# Side-chain replacements in an antibody Fv against a phage chaperone

The target is the phage tail tube assembly chaperone from Oenococcus oeni.

Target sequence: MKILVKEFQEKPFEVPSSNRNVKKSLKIQISMNEADDIKDKSPLEIFKIRESNLDEMKIFIVETLRLNPKQIEKYDDLDVYSQIPSIAGHISGRLLGVPEDVFQKSVEEADKAKK

Starting Fv: VH: EVQLVQSGAEVKKPGESLKISCKGSGYSSSYILPGWVRQMPGKGLEWMGYINAFLFLIRYSEKFKVQVTISADKSISTAYLQWSSLKASDTAMYYCARIRMLRGQLTFFDVWGQGTLVTVSS VL: DIVMTQTPLSLSVTPGQPASISCRSSQSLLSLWGTEKLHWYLQKPGQSPQLLIYEASNQFSGVPDRFSGSGSGTDFTLKISRVEAEDVGVYYCMQSLSKTYTFGQGTKVEIK

The predicted pose of the binder on its target:
């Protein structure tokens, strides 16, 4: 399927709807949407959990889109709290059958929330 | 514009079955993410569950898990809430509402149906 | 389930005066992605609920500027800077951190 991620390139990425990519999409959606009981955890423990989830999103995005080294440099400049979760959610959601028009409205709402 | 239109009010007797509907419009007919919310007379809002036909996820509140069945028909953008045997205590207003996704996460209810009043009495 | 507790449960306000509603959760609502998973709804008499504030402090589209939200972790506040007659109804907080969403008990706002 074709997925446009303008942060990396102007043309849509060709992303196979393979069993591997769909399973990765399920895993990252679970990781992003699971309630996390961080009550009674130290600040250090919370940072480690967050870092692990950020690393999982990076691996998912880089591998699924097959980013080249120049695009990985662009990745490192993205906002980790809004842009990266939005990209991971977009790719995984599309691979799981969520229509593109849902994601366009979500981008608009996220842009409003930042201001 | 996204809209959720619910089926009309129902008057039922205890022991009868019922299936109420919530039809979505205003975006791709292949996508709907409805949740169901109960409001008993004079009471607050209670989340019952939701269905996401794309992620093959149905989640119920533990309270409602054995009392109702949530289902959907993607081809007509319609979600359903169903009882096999109504009780008088099922008398309530039932809302459907769309769960919004932001930044890849399921979040809040942004669009609500008009509600379906279900009255169960002898 | 995450328990949501609202205070007060009822509030009578003189028109034009401010109102403040508190919501407390049984655990932190801060997600791993840095957002507060707390939302505010208004149900006007005879109507469906409507979203006012999402993710603690973001005003939903079309909601008047007199509505604002604040707070973090377990303690959240909805403020109405100047209550108007159309603001009467029941206000609910809701959490979306857990996959089993929960509402507060509601706060009924009336005009004196």
């Amino acid at each position: 399927m074709k997925i446009l991620v303008k942060e990396f390139q102007e043309k849509p990425f060709e992303v196979p709807s393979s069993n591997r990519n769909v399973k990765k999409s399920l895993k990252i959606q679970i990781s992003m949407n699971e309630a996390d009981d961080i009550k009674d955890k130290s600040p250090l423990e919370i940072f480690k959990i967050r870092e692990s989830n950020l690393d999982e999103m990076k691996i998912f995005i880089v591998e699924t889109l097959r980013l080249n080294p120049k695009q990985i440099e662009k990745y490192d400049d993205l906002d980790v709290y809004s842009q990266i979760p939005s990209i991971a959610g977009h790719i995984s959601g599309r691979l799981l059958g969520v229509p593109e028009d849902v994601f366009q409205k979500s981008v608009e709402e996220a842009d409003k929330a930042k201001k | 514009e996204v809209q959720l239109v619910q089926s009309g009010a129902e008057v039922k007797k205890p022991g009868e079955s019922l299936k109420i509907s919530c039809k979505g419009s205003g975006y791709s007919s292949s996508y709907i993410l409805p949740g169901w919310v109960r409001q008993m007379p004079g009471k607050g809002l209670e989340w019952m569950g939701y269905i996401n036909a794309f992620l093959f996820l149905i989640r119920y509140s533990e309270k409602f898990k054995v009392q109702v069945t949530i289902s959907a028909d993607k081809s007509i953008s319609t979600a359903y809430l169903q009882w096999s045997s109504l009780k008088a205590s099922d008398t309530a207003m039932y809302y459907c509402a769309r769960i919004r996704m932001l930044r890849g996460q399921l979040t809040f209810f942004d669009v609500w149906g008009q509600g379906t009043l279900v009255t169960v009495s002898s | 389930d995450i328990v949501m507790t609202q205070t007060p449960l009822s509030l009578s306000v003189t028109p034009g005066q401010p109102a403040s509603i508190s919501c407390r959760s049984s655990q932190s609502l801060l997600s791993l992605w840095g957002t507060e998973k707390l939302h505010w709804y208004l149900q006007k008499p005879g109507q469906s609920p409507q979203l006012l504030i999402y993710e603690a402090s973001n005003q939903f589209s079309g909601v008047p500027d007199r509505f604002s939200g604040s707070g973090s972790g377990t303690d959240f506040t909805l403020k109405i800077s100047r209550v108007e007659a159309e603001d009467v109804g029941v206000y609910y907080c809701m959490q979306s951190l857990s996959k089993t969403y929960t509402f507060g008990q509601g706060t009924k706002v009336e005009i004196k």

All structures and binding outcomes here are computed, not measured.

## Trial 1: H:phenylalanine 54 to leucine

Predicted binding seems stronger with H:Leu54 than in the starting design. (H: and L: mark the binder's heavy and light chains, target residues have no prefix, and each chain is numbered sequentially.)

In CDR-H2, phenylalanine lies against the target's Gly97, Val98 and Pro99, while leucine touches only Val98. Elsewhere, L:Trp33 gains Tyr81, H:Tyr31 loses Val102 and L:Leu32 loses Asp36. The smaller side chain may let the Fv settle differently, though the contacts do not clearly explain the gain. This variant becomes the current lead.

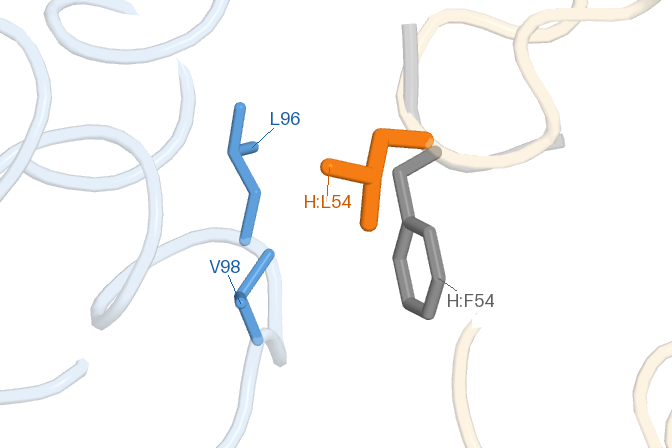
H:phenylalanine 54 to leucine near Leu96 and Val98, with the old side chain gray, the new one orange and target residues blue. Here and below, any dashes link polar atoms that lie close in one sampled model; a bond that most other predictions lack is treated as absent in the text.

## Trial 2: L:tryptophan 33 to phenylalanine

With L:Phe33, the complex is expected to be less stable than the current lead's. Tryptophan in CDR-L1 spans Arg50, Asn53, Leu54, Met57, Tyr81 and Pro85. Phenylalanine keeps only Tyr81 and Pro85, apparently too small to reach the helix as well. A new salt bridge from L:Asp1 to Lys39 does not compensate, and tryptophan stays.

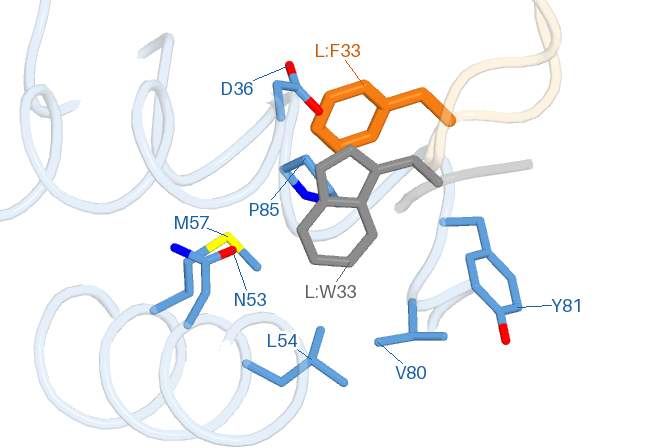
L:tryptophan 33 to phenylalanine, with Asn53, Leu54, Met57, Tyr81 and Pro85.

## Trial 3: H:arginine 103 to histidine

Per the model, H:His103 probably lowers affinity sharply. Arginine in CDR-H3 rests against Ser82 and Ser86. Histidine is shorter and mostly uncharged, so reach or charge may matter, but the variant cannot be placed reliably enough to tell. It is dropped.

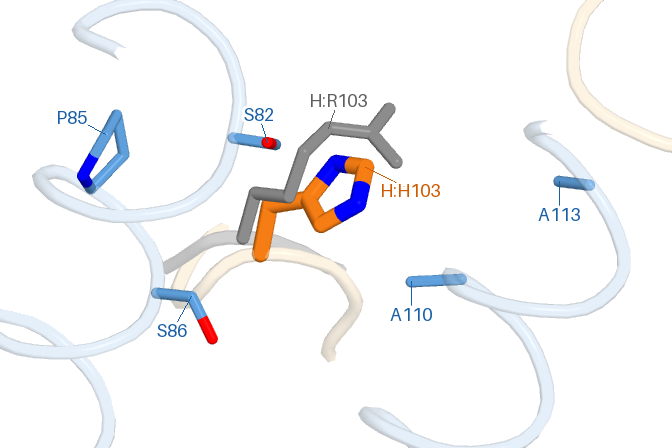
H:arginine 103 to histidine, with Ser82, Ser86 and Ala110.

## Trial 4: L:lysine 99 to arginine

The model says L:Arg99 greatly weakens the interface. Lysine in CDR-L3 forms a salt bridge with Glu34 and touches Asp37. Arginine keeps the charge in a broader tip, yet yields no dependable structure, so contacts cannot explain the loss. The current lead stands.

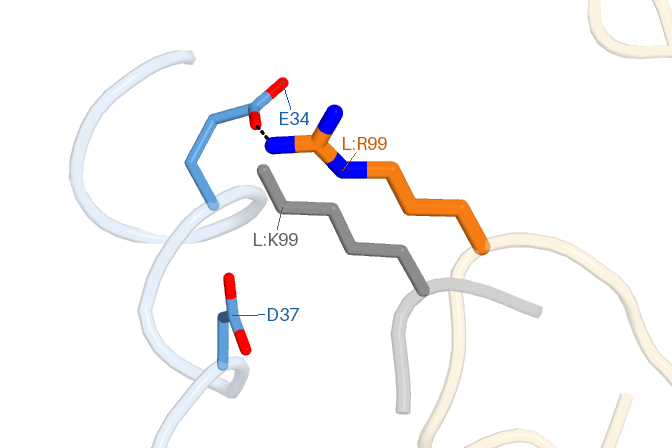
L:lysine 99 to arginine, beside Glu34 and Asp37.

## Trial 5: H:leucine 102 to valine and L:serine 31 to lysine

Predicted binding for this pair seems far weaker than for the current lead. H:Leu102 lies against Glu109 and Ala110, while L:Ser31 grazes Asp36 and Ile38. The new contacts are uncertain. Valine has less reach and lysine needs more room, but neither can be blamed individually. Both are discarded.

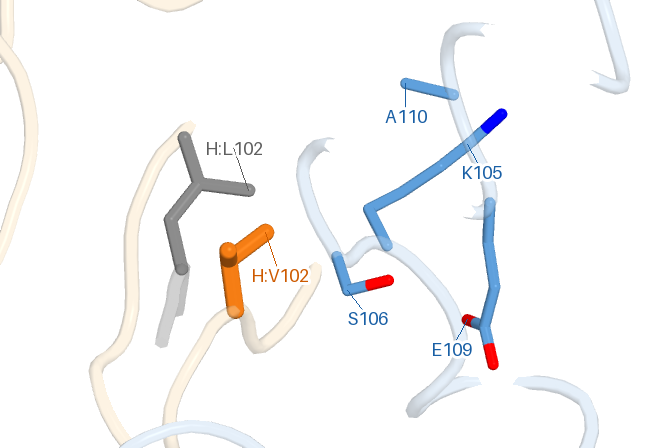
H:leucine 102 to valine, with Ser106, Glu109 and Ala110.

## Trial 6: H:leucine 54 to glycine and L:tryptophan 33 to tyrosine

Assuming both replacements, the complex is predicted to be much less stable, and its arrangement is unclear. Glycine removes the side chain touching Val98, and tyrosine puts a smaller ring where tryptophan stretches from Leu54 to Tyr81. Either could be responsible, and neither is kept.

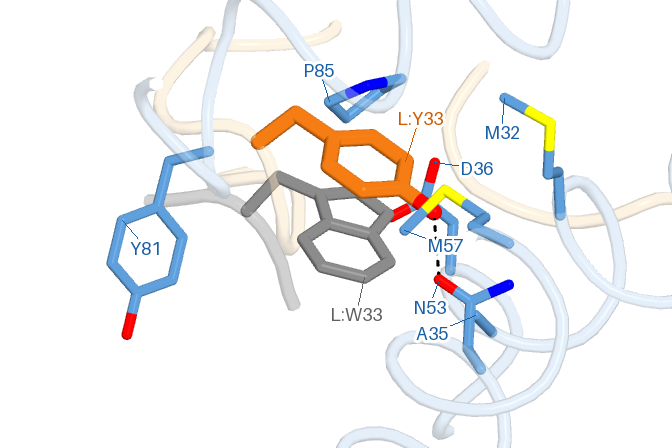
L:tryptophan 33 to tyrosine, with Asn53, Met57, Tyr81 and Pro85.

## Trial 7: H:arginine 103 to serine

Per the model, H:Ser103 probably cuts affinity severely. No trustworthy structure shows what succeeds arginine's contacts with Ser82 and Ser86. Since histidine also fares badly, this position seems to need length, positive charge or both. Arginine stays.

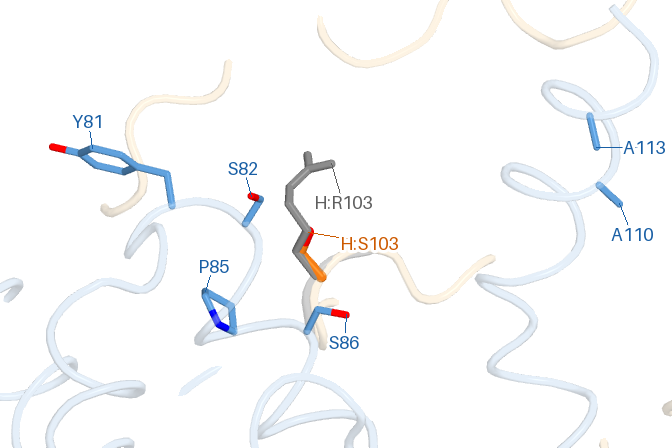
H:arginine 103 to serine, with Ser82, Pro85 and Ser86.

## Trial 8: L:leucine 32 to methionine

The model says L:Met32 weakens the interface substantially. Leucine nestles among Ala35, Ile46, Ile49 and Arg50, with a backbone hydrogen bond to Arg50. Methionine's placement is unresolved. Both are hydrophobic, which suggests that leucine's compact, branched shape matters. Leucine is retained.

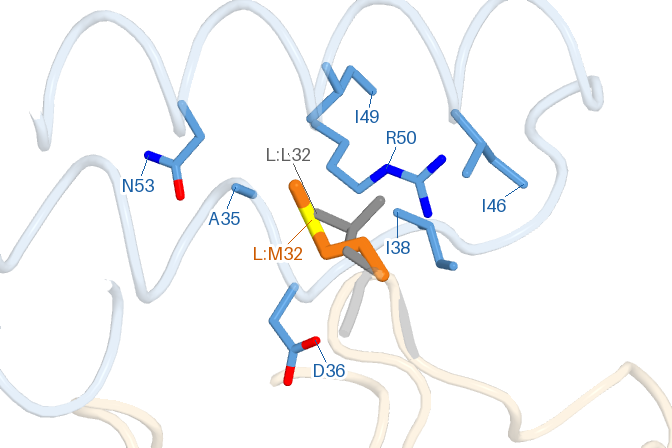
L:leucine 32 to methionine, among Ala35, Ile46, Ile49 and Arg50.

## Trial 9: L:glutamine 27 to aspartate

Predicted binding with L:Asp27 seems level with the current lead. Glutamine's contact with Lys39 becomes a salt bridge, while H:Tyr31 gains Val102 and H:Leu55 gains Ile30. However, aspartate also sits near the negative Asp40, and that repulsion may cancel the benefit. Glutamine stays.

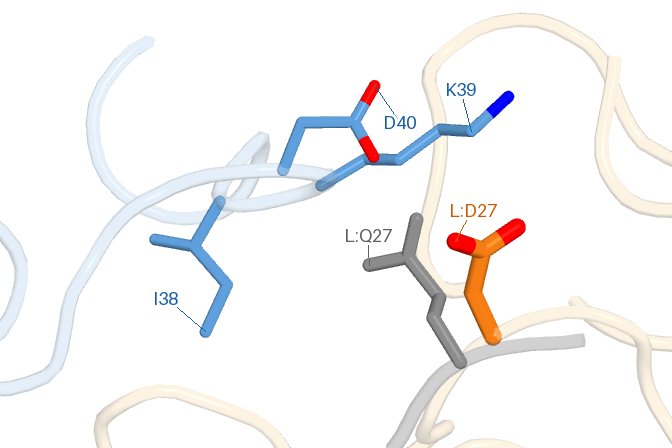
L:glutamine 27 to aspartate, beside Lys39 and Asp40.

## Trial 10: H:leucine 102 to methionine

With H:Met102, the complex is expected to be about as stable as before. Methionine keeps Ala110 but loses Glu109, and L:Lys99 gains a salt bridge to Asp36. These changes may balance out. The replacement is not carried forward.

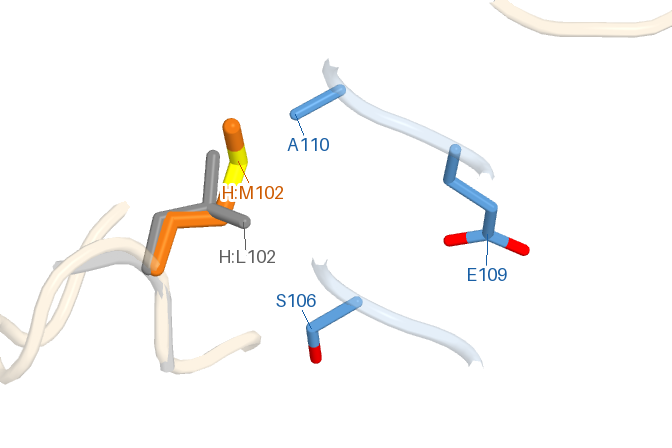
H:leucine 102 to methionine, with Ser106, Glu109 and Ala110.

## Trial 11: H:methionine 101 to glutamine

Per the model, H:Gln101 probably leaves affinity about the same. The backbone hydrogen bond to Ser106 persists, and glutamine adds a hydrogen bond to Gln29. Polar groups must give up water to pair, which may explain the lack of gain. Methionine stays.

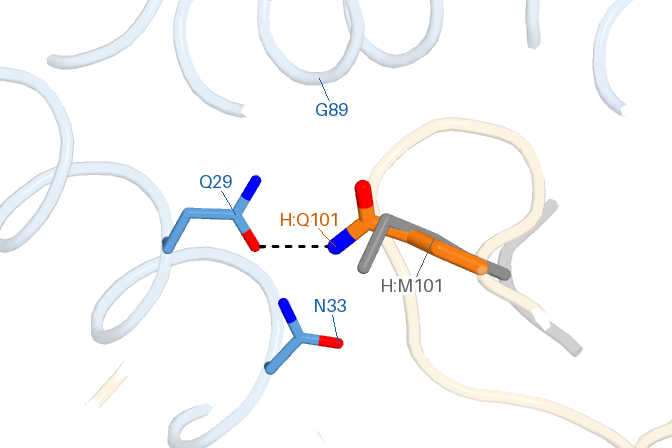
H:methionine 101 to glutamine, with Gln29, Asn33 and Gly89.

## Trial 12: L:serine 98 to histidine

The model says L:His98 greatly weakens the interface. Serine only brushes Asp37, and histidine has no reliable position. A ring may crowd this target loop, since a light contact need not mean spare room. Serine is kept.

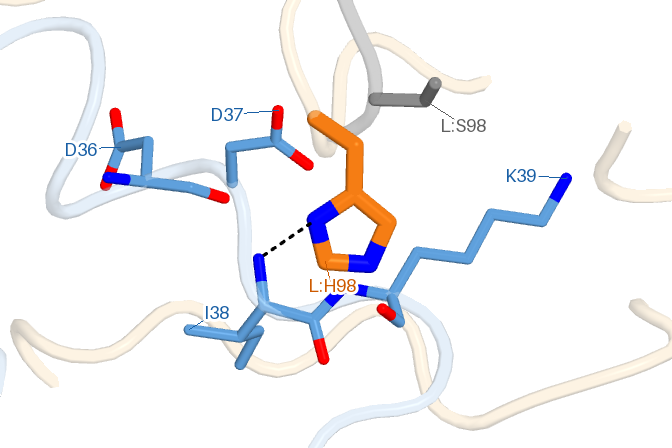
L:serine 98 to histidine, near Asp37, Ile38 and Lys39.

## Trial 13: L:leucine 32 to tyrosine and L:lysine 99 to tyrosine

Predicted binding with both tyrosines seems far weaker than for the current lead, and the geometry is uncertain. L:Tyr32 may overfill leucine's place beside Ile46 and Ile49, while L:Tyr99 cannot make lysine's salt bridge to Glu34. Their effects cannot be separated, and both are dropped.

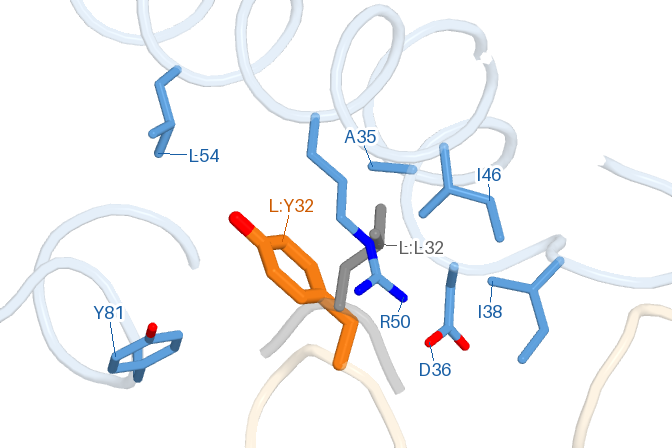
L:leucine 32 to tyrosine, with Ala35, Ile38, Ile46 and Arg50.

## Trial 14: H:glutamine 105 to arginine and L:lysine 99 to arginine

Assuming the binder acquires both arginines, the complex is predicted to be more stable. H:Gln105 only skims Met32, Asn33 and Asp36, whereas H:Arg105 lies against Met32 and forms a salt bridge with Asp36. L:Arg99 trades the Glu34 salt bridge for one with Asp37, adding a backbone hydrogen bond there. L:Trp33 gains a hydrogen bond to Asp36, L:Gln27 gains one to the Asp40 backbone, and L:Ile2 meets Lys39, while H:Arg103 loses Ser82.

Only H:Arg105 separates this variant from trial 4, so it appears to rescue L:Arg99, perhaps by anchoring the acidic stretch. Its effect without L:Arg99 is untested. The double variant becomes the current lead.

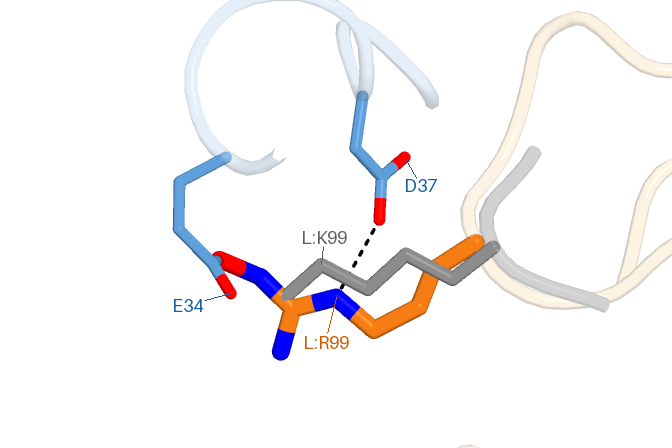
L:lysine 99 to arginine, with Glu34 and Asp37.

## Trial 15: L:glycine 34 to leucine

The model says L:Leu34 strengthens the interface. Glycine hardly reaches Tyr81, while leucine rests against it, plausibly burying more nonpolar surface. H:Met101 also gains contact with Phe103. The replacement is kept.

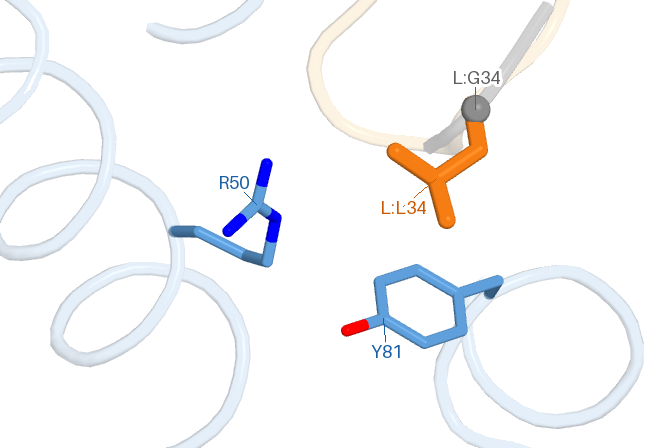
L:glycine 34 to leucine, with Arg50 and Tyr81.

## The final design

The best design comes from trial 15 and carries H:Leu54, H:Arg105, L:Leu34 and L:Arg99. It is predicted to bind far better than the start, with a confidently modelled interface.

Final Fv: VH: EVQLVQSGAEVKKPGESLKISCKGSGYSSSYILPGWVRQMPGKGLEWMGYINALLFLIRYSEKFKVQVTISADKSISTAYLQWSSLKASDTAMYYCARIRMLRGRLTFFDVWGQGTLVTVSS VL: DIVMTQTPLSLSVTPGQPASISCRSSQSLLSLWLTEKLHWYLQKPGQSPQLLIYEASNQFSGVPDRFSGSGSGTDFTLKISRVEAEDVGVYYCMQSLSRTYTFGQGTKVEIK

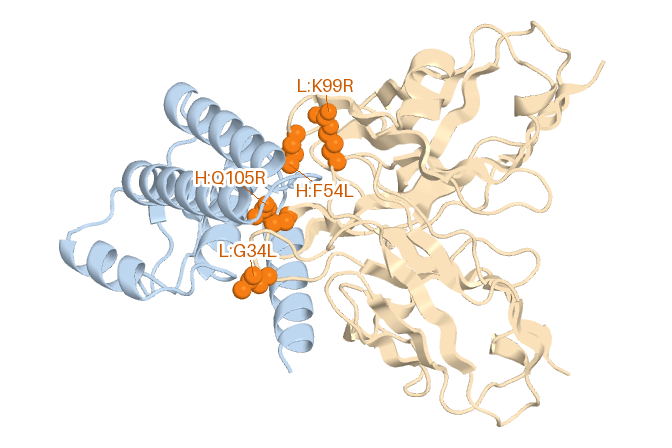
The final complex, with the target pale blue, the binder pale orange and side chains that differ from the start as orange spheres.

## What this target wants

The predictions favor closely fitted hydrophobic side chains in CDR-L1: L:Leu32 against Ala35, Ile49 and Arg50, the broad L:Trp33 between the Leu54 helix and Tyr81, and L:Leu34 on Tyr81. In CDR-H2, they prefer leucine to phenylalanine at H:54, beside Val98.

They also favor long, positive side chains facing target aspartates: H:Arg105 at Asp36 together with L:Arg99 at Asp37, and H:Arg103, which pairs with Asp111 in the final model. L:Asp27, H:Gln101 and H:Met102 are each tolerated without benefit.

The predictions argue against shortening H:Arg103, shrinking L:Trp33, reshaping L:Leu32, putting a ring at L:98 or introducing L:Arg99 alone.